# Mutating a nanobody against a VRR-NUC domain

The target was a VRR-NUC domain-containing protein, or possibly one domain of it. The binder, a nanobody, sat against a site formed mainly by two helices and the strand between them.

Target sequence: MALPGGKAISTVRINMAEPIIRESKVEKRCCEYAQGRGWWVSKFTAPGKKAVPDRVLIRGGIVLFIEFKRPGEEPTAQQYHRHKEMRKAGANVTWVDNFADFKNYIIAFE

Starting nanobody: DVQLQESGGGLVQAGGSLRLSCAASGSISSFDFMGWWRQAPGKEREFVARIKSGGSTLLADSVKGRFTISIDSAENTLALQMNRLKPEDTAVYYCFAYDYHSYWGQGTQVTVSS

Computed backbone of the complex, before any changes:
């Protein structure tokens, strides 16, 4: 069961997929929208590096890395640290917890 | 900790011009990009224009050829020059800045009368 208070925490494996499904819903809607606007969209992984953004989006030579969160949830400390490292290296990294902010962000790079 | 303050809005007749300014409390050069969004009553906030730290600009199709976005480094301000205004441009205009965190101004009203 997740503890109330802004983060989904489960101490029981009842519906362990529910927090993932909620993030997947925001992520899926955002990714479908981006694909419809001509962005190449893929999951992003970095073997040996924890807390990397969920997705990489590419269009017209622009590369964006995006972390998807449940509504009202912010990046974890590990994610914040990793995002800052990637941004220091020159990457475009953001996070979103809703579709409206996602739209505003990617349109600014089109 | 970053604050954005818009100015320059007002009432103008169709065909007229207005210049919006956005003052930032921190150095404008520290943002990945800045821009302008607008919101008309009953509508979603929509993109108008943005400028990246390297100077590259992007404008919405509905304002291309009429609006110009620029940065005044000496005054530490973002500007939006709006020419040949139409009633459809009536909206609250919001300054936006991004550096991993999103910062919005309070907005300034632009009203274009026919």
């Amino acid at each position: 069961m997740a503890l109330p208070g802004g983060k989904a925490i489960s101490t029981v494996r009842i519906n362990m997929a529910e927090p993932i499904i909620r993030e997947s819903k925001v992520e899926k809607r955002c990714c479908e929208y981006a694909q419809g606007r001509g962005w190449w969209v893929s999951k992003f992984t970095a073997p040996g590096k924890k807390a990397v953004p969920d997705r990489v989006l590419i269009r017209g030579g622009i590369v964006l890395f995006i972390e998807f969160k449940r509504p009202g949830e912010e990046p974890t400390a590990q994610q914040y640290h990793r995002h800052k490292e990637m941004r220091k290296a020159g990457a475009n990294v953001t996070w979103v917890d809703n579709f409206a902010d996602f739209k505003n962000y990617i349109i600014a790079f089109e | 900790d970053v604050q954005l303050q818009e100015s320059g809005g007002g009432l103008v007749q169709a065909g007229g011009s207005l210049r919006l300014s956005c003052a930032a409390s921190g150095s404008i050069s520290s943002f990945d990009f800045m821009g302008w969004w607008r919101q008309a009553p009953g509508k979603e906030r929509e993109f108008v224009a943005r400028i990246k730290s390297g100077g590259s600009t992007l404008l919405a199709d509905s304002v291309k050829g009429r609006f110009t976005i620029s940065i005044d480094s000496a005054e530490n301000t973002l500007a939006l020059q709006m020419n040949r205004l139409k009633p459809e441009d009536t909206a609250v205009y919001y300054c936006f800045a991004y550096d991993y965190h999103s910062y919005w101004g309070q907005g300034t009203q632009v009203t274009v009368s026919s």

Nothing was measured in a lab: the structures were predicted, and each effect was judged from the computed interface. Numbering is sequential along each chain and follows no antibody scheme.

In the starting model, the nanobody's CDR3 loop set Y100 among target Y80, H83, R87 and the V93–W95 strand. Binder F33, R50 and K52 gathered around target A108 and F109, while binder D32 and E44 formed salt bridges with target R87 and K103, respectively. Each mutant was compared with its parent, the best design up to that point.

## I28V

I28V was predicted to be harmless, and the parent was kept. Neither isoleucine nor the smaller valine made lasting contact with the target from this CDR1 position.

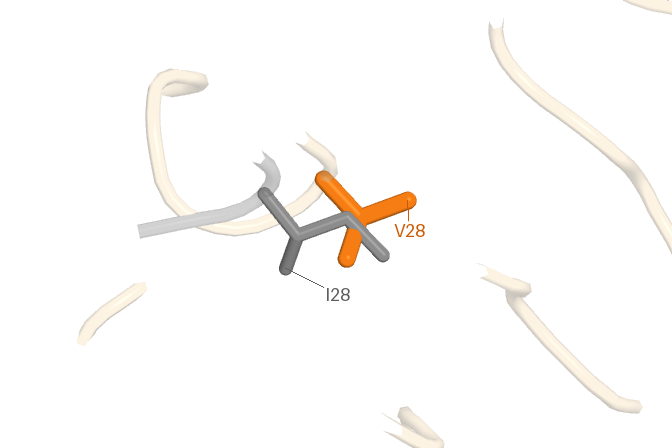
I28V, with no target residue near enough to draw; close-ups show old side chains in gray, new ones in orange and target residues in blue. These views use one predicted model apiece and draw its polar contacts as dashes; only those that persist from model to model count as bonds in the text.

## F33P+R50F+L58A

F33P+R50F+L58A brought a large predicted loss. In the parent, F33 had rested against target A108 and F109, R50 had hydrogen-bonded to the A108 backbone, and L58 had grazed target I107 and E110. The mutant could not be placed reliably, and no single mutation could be blamed.

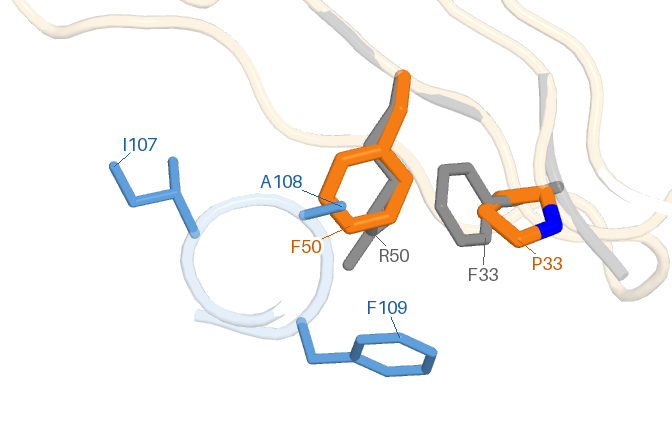
R50F and F33P overlaid on the parent's pose, beside target I107, A108 and F109.

## S29D

S29D made no real difference in silico and was set aside. Neither side chain engaged the target, so the added charge in CDR1 probably had nothing to attract or repel.

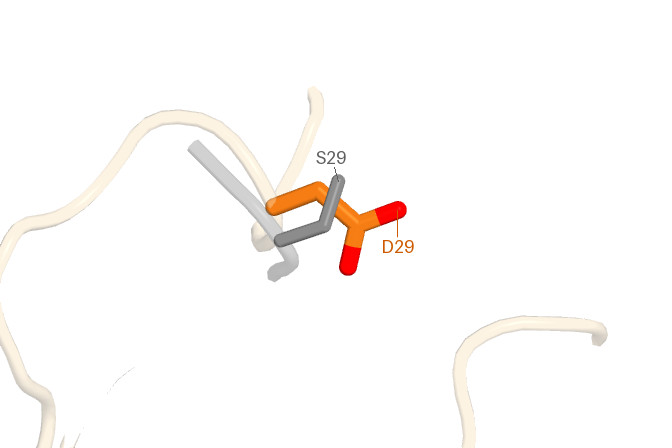
S29D, with no target residue close enough to show.

## R50P+L58Y

The modelled interface deteriorated with R50P+L58Y. Neither new CDR2 residue held a contact, the nanobody shifted, and its salt bridge to target K103 disappeared. Proline cannot donate arginine's hydrogen bond to target A108, which may have contributed.

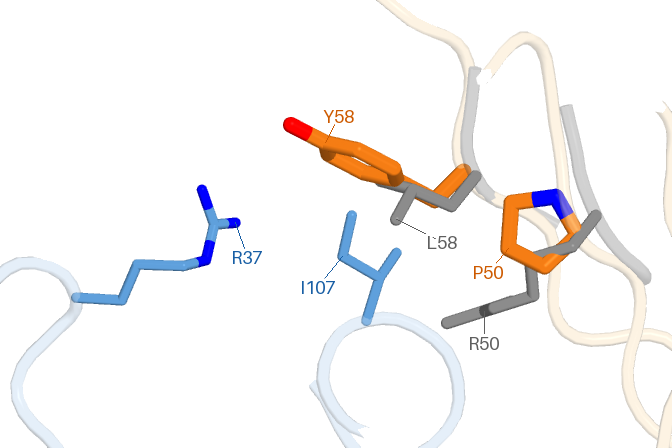
R50P and L58Y near target R37 and I107, with the parent overlaid on the new pose.

## F31L+F33Y+L58F

F31L+F33Y+L58F underperformed in silico. Binder Y33 gained hydrogen bonds to the target backbone at N104 and Y105 but gave up target F109. Binder F58 reached target I107, and position 31 stayed out of contact. The pose moved and the bridge to target K103 broke, so the new bonds may not have repaid their cost.

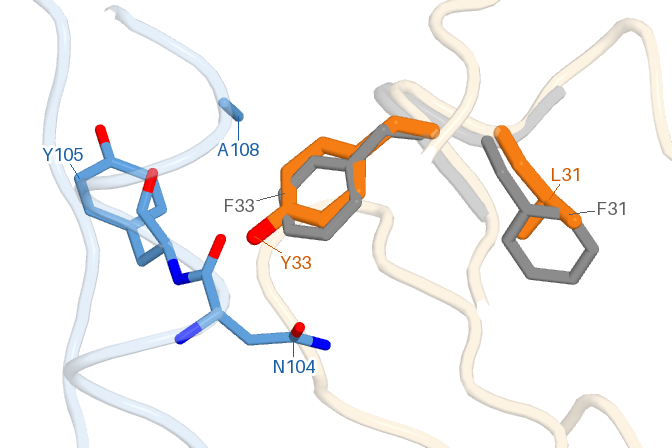
F33Y and F31L with target N104, Y105 and A108, the parent overlaid on the new pose.

## D32Y+F33M

D32Y+F33M was predicted to be harmful. In a shifted pose, binder position 32 exchanged its salt bridge with target R87 for packing against F109. Binder M33 kept only target A108 of phenylalanine's two partners. Either change could have mattered.

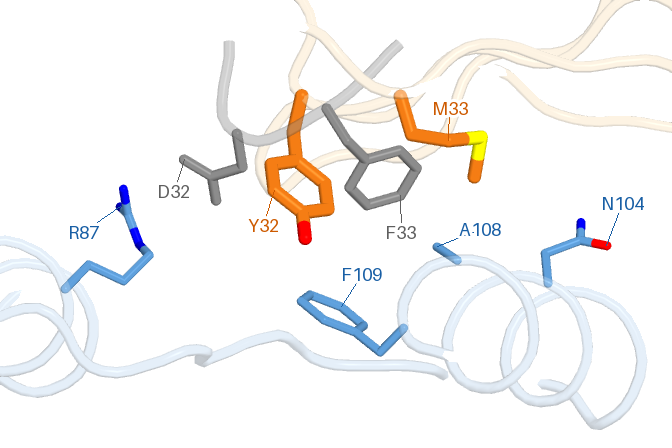
F33M and D32Y beside target R87, N104, A108 and F109.

## L58H+Y98D+Y100R

With L58H+Y98D+Y100R, the modelled interface deteriorated sharply, leaving no dependable pose. Binder L58 had been peripheral, but Y98 had hydrogen-bonded to target V93 and T94, and Y100 had packed extensively. Removing both rings and putting a positive charge near target R87 were plausible causes.

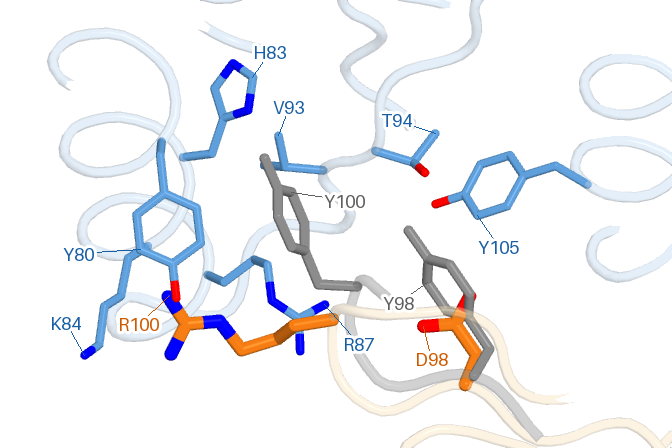
Y100R and Y98D overlaid on the parent's pose, among target residues including H83, R87, T94 and Y105.

## D32W

D32W alone gave a predicted loss. Tryptophan lay against target N92 and F109, but the salt bridge to target R87 was gone. As with the earlier tyrosine, aromatic packing seemed a poor substitute for the charge pair.

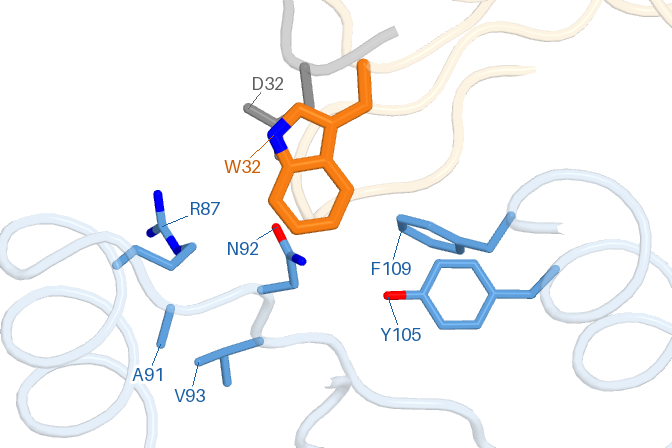
D32W among target residues including R87, N92 and F109.

## K52N+D99E

K52N+D99E was predicted to be tolerated, though it did not replace the parent. Binder position 52 left target F109, and position 99 lost its backbone hydrogen bond to target R87. The nanobody shifted, dropping its bridge to target K103 among other contacts, but new packing against target W95, N104 and Y105 may have compensated.

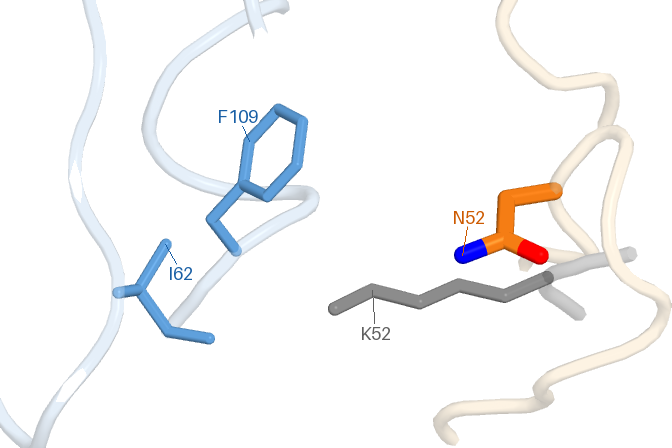
K52N with target I62 and F109.

## S29D+Y98H

S29D+Y98H produced a predicted gain and became the parent. Binder H98 kept tyrosine's hydrogen bond to target T94 and its packing against Y105, losing the bond to V93. D29 still made no contact and had been neutral alone, which pointed to Y98H. The smaller ring may have let the nanobody settle better: its F33, W37 and F96 gained packing against target Y105, I107 and N104, respectively.

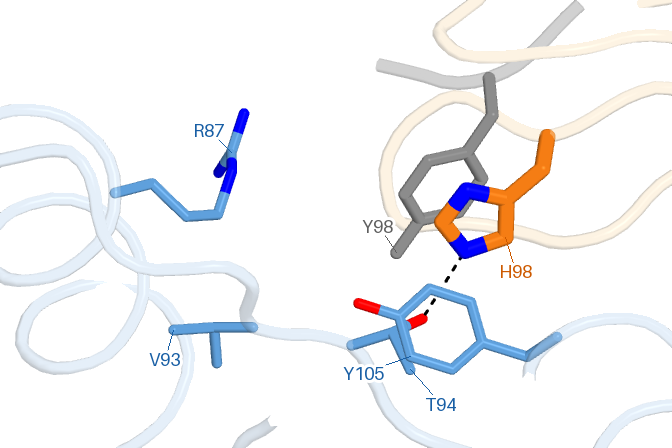
Y98H beside target R87, V93, T94 and Y105.

## K52F

The modelled interface improved with K52F, which was carried forward. Both side chains leaned on target F109, but a nonpolar ring probably suited that aromatic neighbour better than a flexible, charged lysine. The gain came even though binder F96 lost contact with target N104.

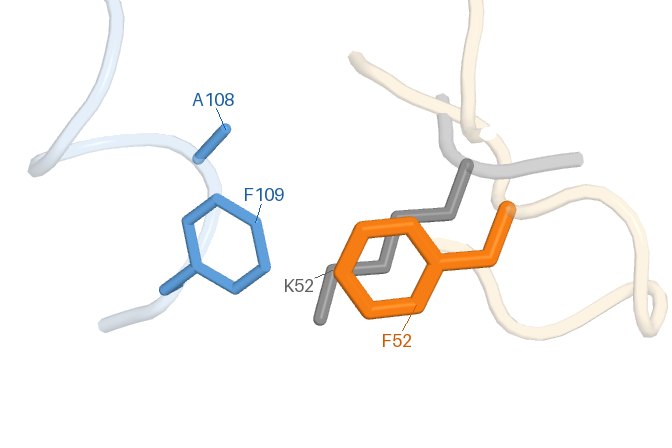
K52F next to target A108 and F109.

## G54S+L58K+S102N

G54S+L58K+S102N outperformed the parent in silico and took its place. Where leucine had only skimmed the surface, K58 hydrogen-bonded to the backbone of target I107 and E110 and packed against E110. Lysine suits a helix end, where carbonyl oxygens lie exposed. Binder S54 made no contact and N102 merely brushed target D101, making L58K the likeliest contributor, although it was never tested alone.

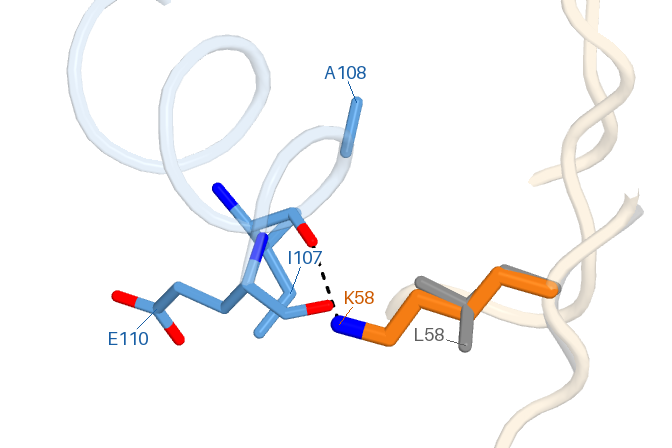
L58K with target I107, A108 and E110.

## F52N+K58G+Y100W

F52N+K58G+Y100W was predicted to be severely damaging. Binder N52 hardly reached target F109, and G58 lost all of lysine's contacts. In the altered pose, W100 packed against only target Y80 and made a backbone hydrogen bond to W95. Tryptophan may have been too bulky for tyrosine's niche, but three contact points had changed together.

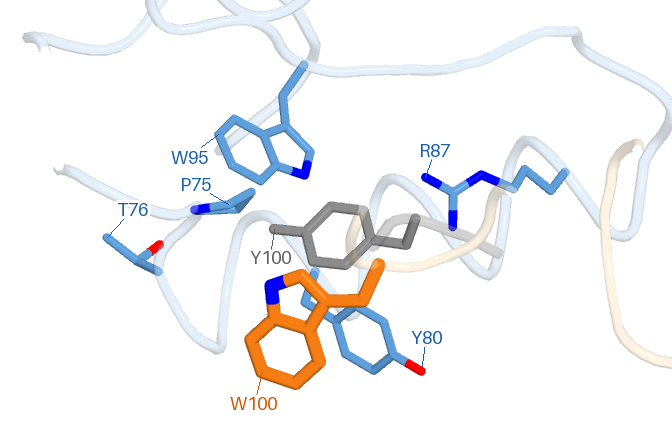
Y100W with target P75, T76, Y80, R87 and W95, the parent overlaid on the new pose.

## R50Y+H98F+Y100Q

R50Y+H98F+Y100Q underperformed badly in silico, and its placement was too uncertain to assign contacts. It removed the side chains that had hydrogen-bonded to target A108 and T94, along with the most extensively packed ring. Any of these could have contributed.

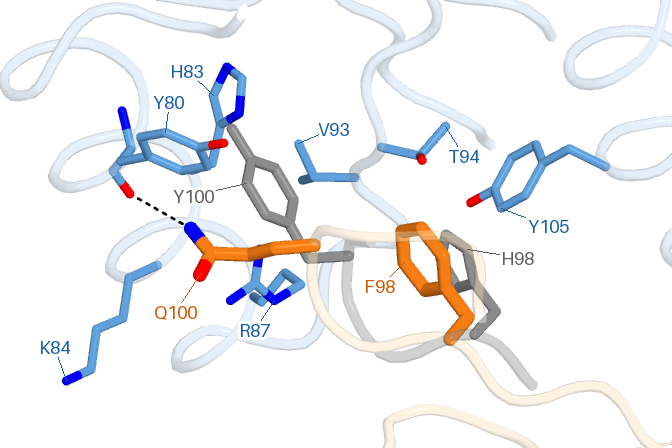
Y100Q and H98F among target residues including Y80, H83, T94 and Y105.

## K58N+H98L

A large predicted loss followed K58N+H98L. The shorter N58 made none of lysine's bonds to the target backbone. Binder L98 still touched target Y105 but could not hydrogen-bond to T94, and the pose shifted. Since binder Y100 was retained, these polar contacts appeared important, though their shares could not be separated.

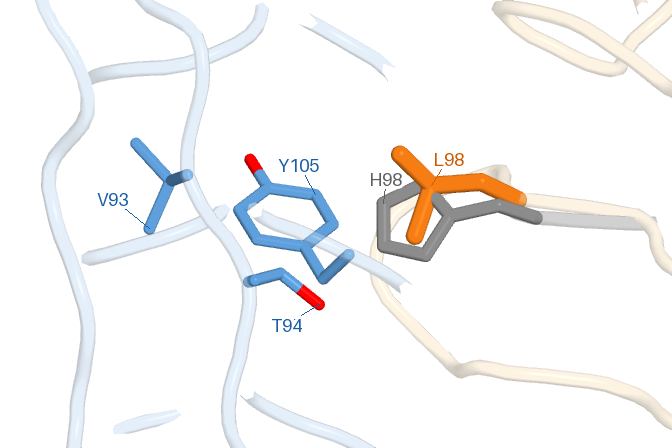
H98L beside target V93, T94 and Y105.

## H98Q

H98Q was predicted to be harmless, and the parent stayed. Glutamine preserved both the hydrogen bond to target T94 and the packing against Y105, suggesting that a polar group mattered more here than a ring.

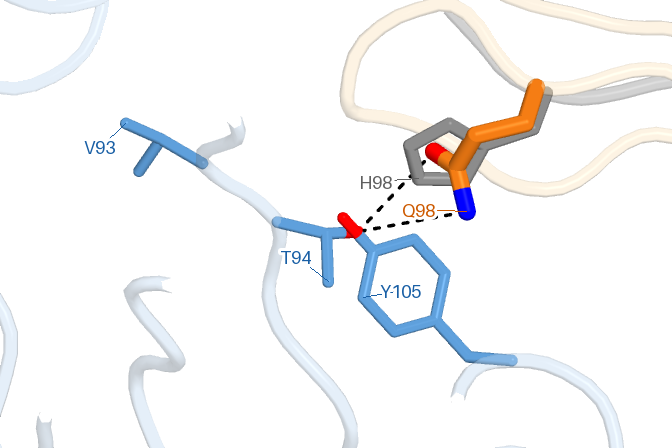
H98Q beside target V93, T94 and Y105.

## F33D+Y100W

The modelled interface deteriorated steeply with F33D+Y100W, and no trustworthy pose emerged. Binder F33 had covered target Y105, A108 and F109, a largely nonpolar patch unlikely to welcome aspartate. Tryptophan may also have fitted poorly at binder position 100, but again it was not isolated.

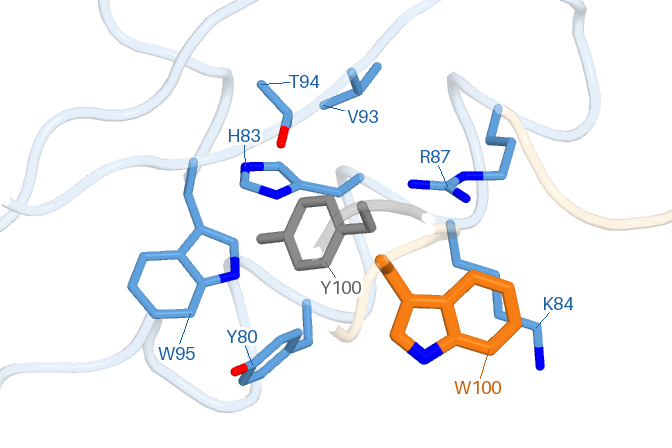
Y100W among target residues including Y80, H83, R87 and W95.

## F52M

F52M left the prediction essentially unchanged and was not adopted. Methionine lay against target F109 as phenylalanine had, so nonpolar bulk seemed sufficient without aromaticity.

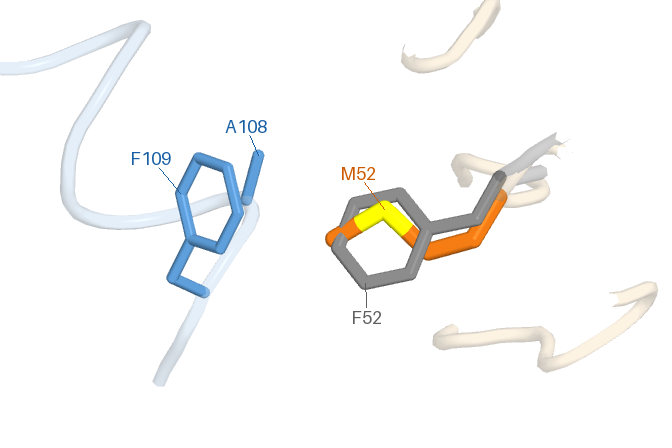
F52M next to target A108 and F109.

## S29D+K52F+G54S+L58K+Y98H+S102N

The best design overall carried these six mutations. It far outperformed the starting nanobody in silico, and its interface was predicted with confidence.

Final nanobody: DVQLQESGGGLVQAGGSLRLSCAASGSIDSFDFMGWWRQAPGKEREFVARIFSSGSTKLADSVKGRFTISIDSAENTLALQMNRLKPEDTAVYYCFAHDYHNYWGQGTQVTVSS

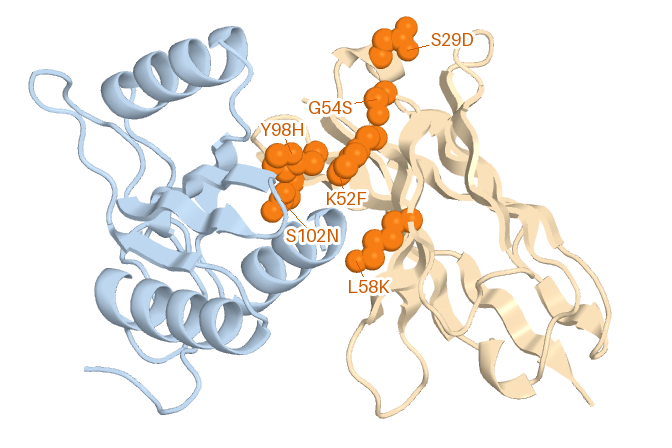
The final complex, with the target pale blue, the binder pale orange and side chains that differ from the start as orange spheres.

## What this target wants from a binder

In CDR3, the predictions favored tyrosine at binder position 100, nestled among target P75, Y80, H83, R87 and the V93–W95 strand. At position 98, they favored a medium-sized polar residue, histidine or glutamine, able to hydrogen-bond to target T94.

Around the target's last helix, they favored nonpolar packing flanked by hydrogen-bond donors: binder F33 and either phenylalanine or methionine at 52 against target F109, with binder R50 and K58 reaching the target backbone. Framework residues W37, E44 and F47 met the same helix, while the acidic binder D32 paired with target R87.

The models argued against aromatics at binder position 32. They also disfavored replacing F33, R50 or Y100, shortening K58, or making position 98 nonpolar, although that evidence came only from combined mutations. The changes tried at binder positions 28 and 29, away from the target, offered no predicted benefit on their own.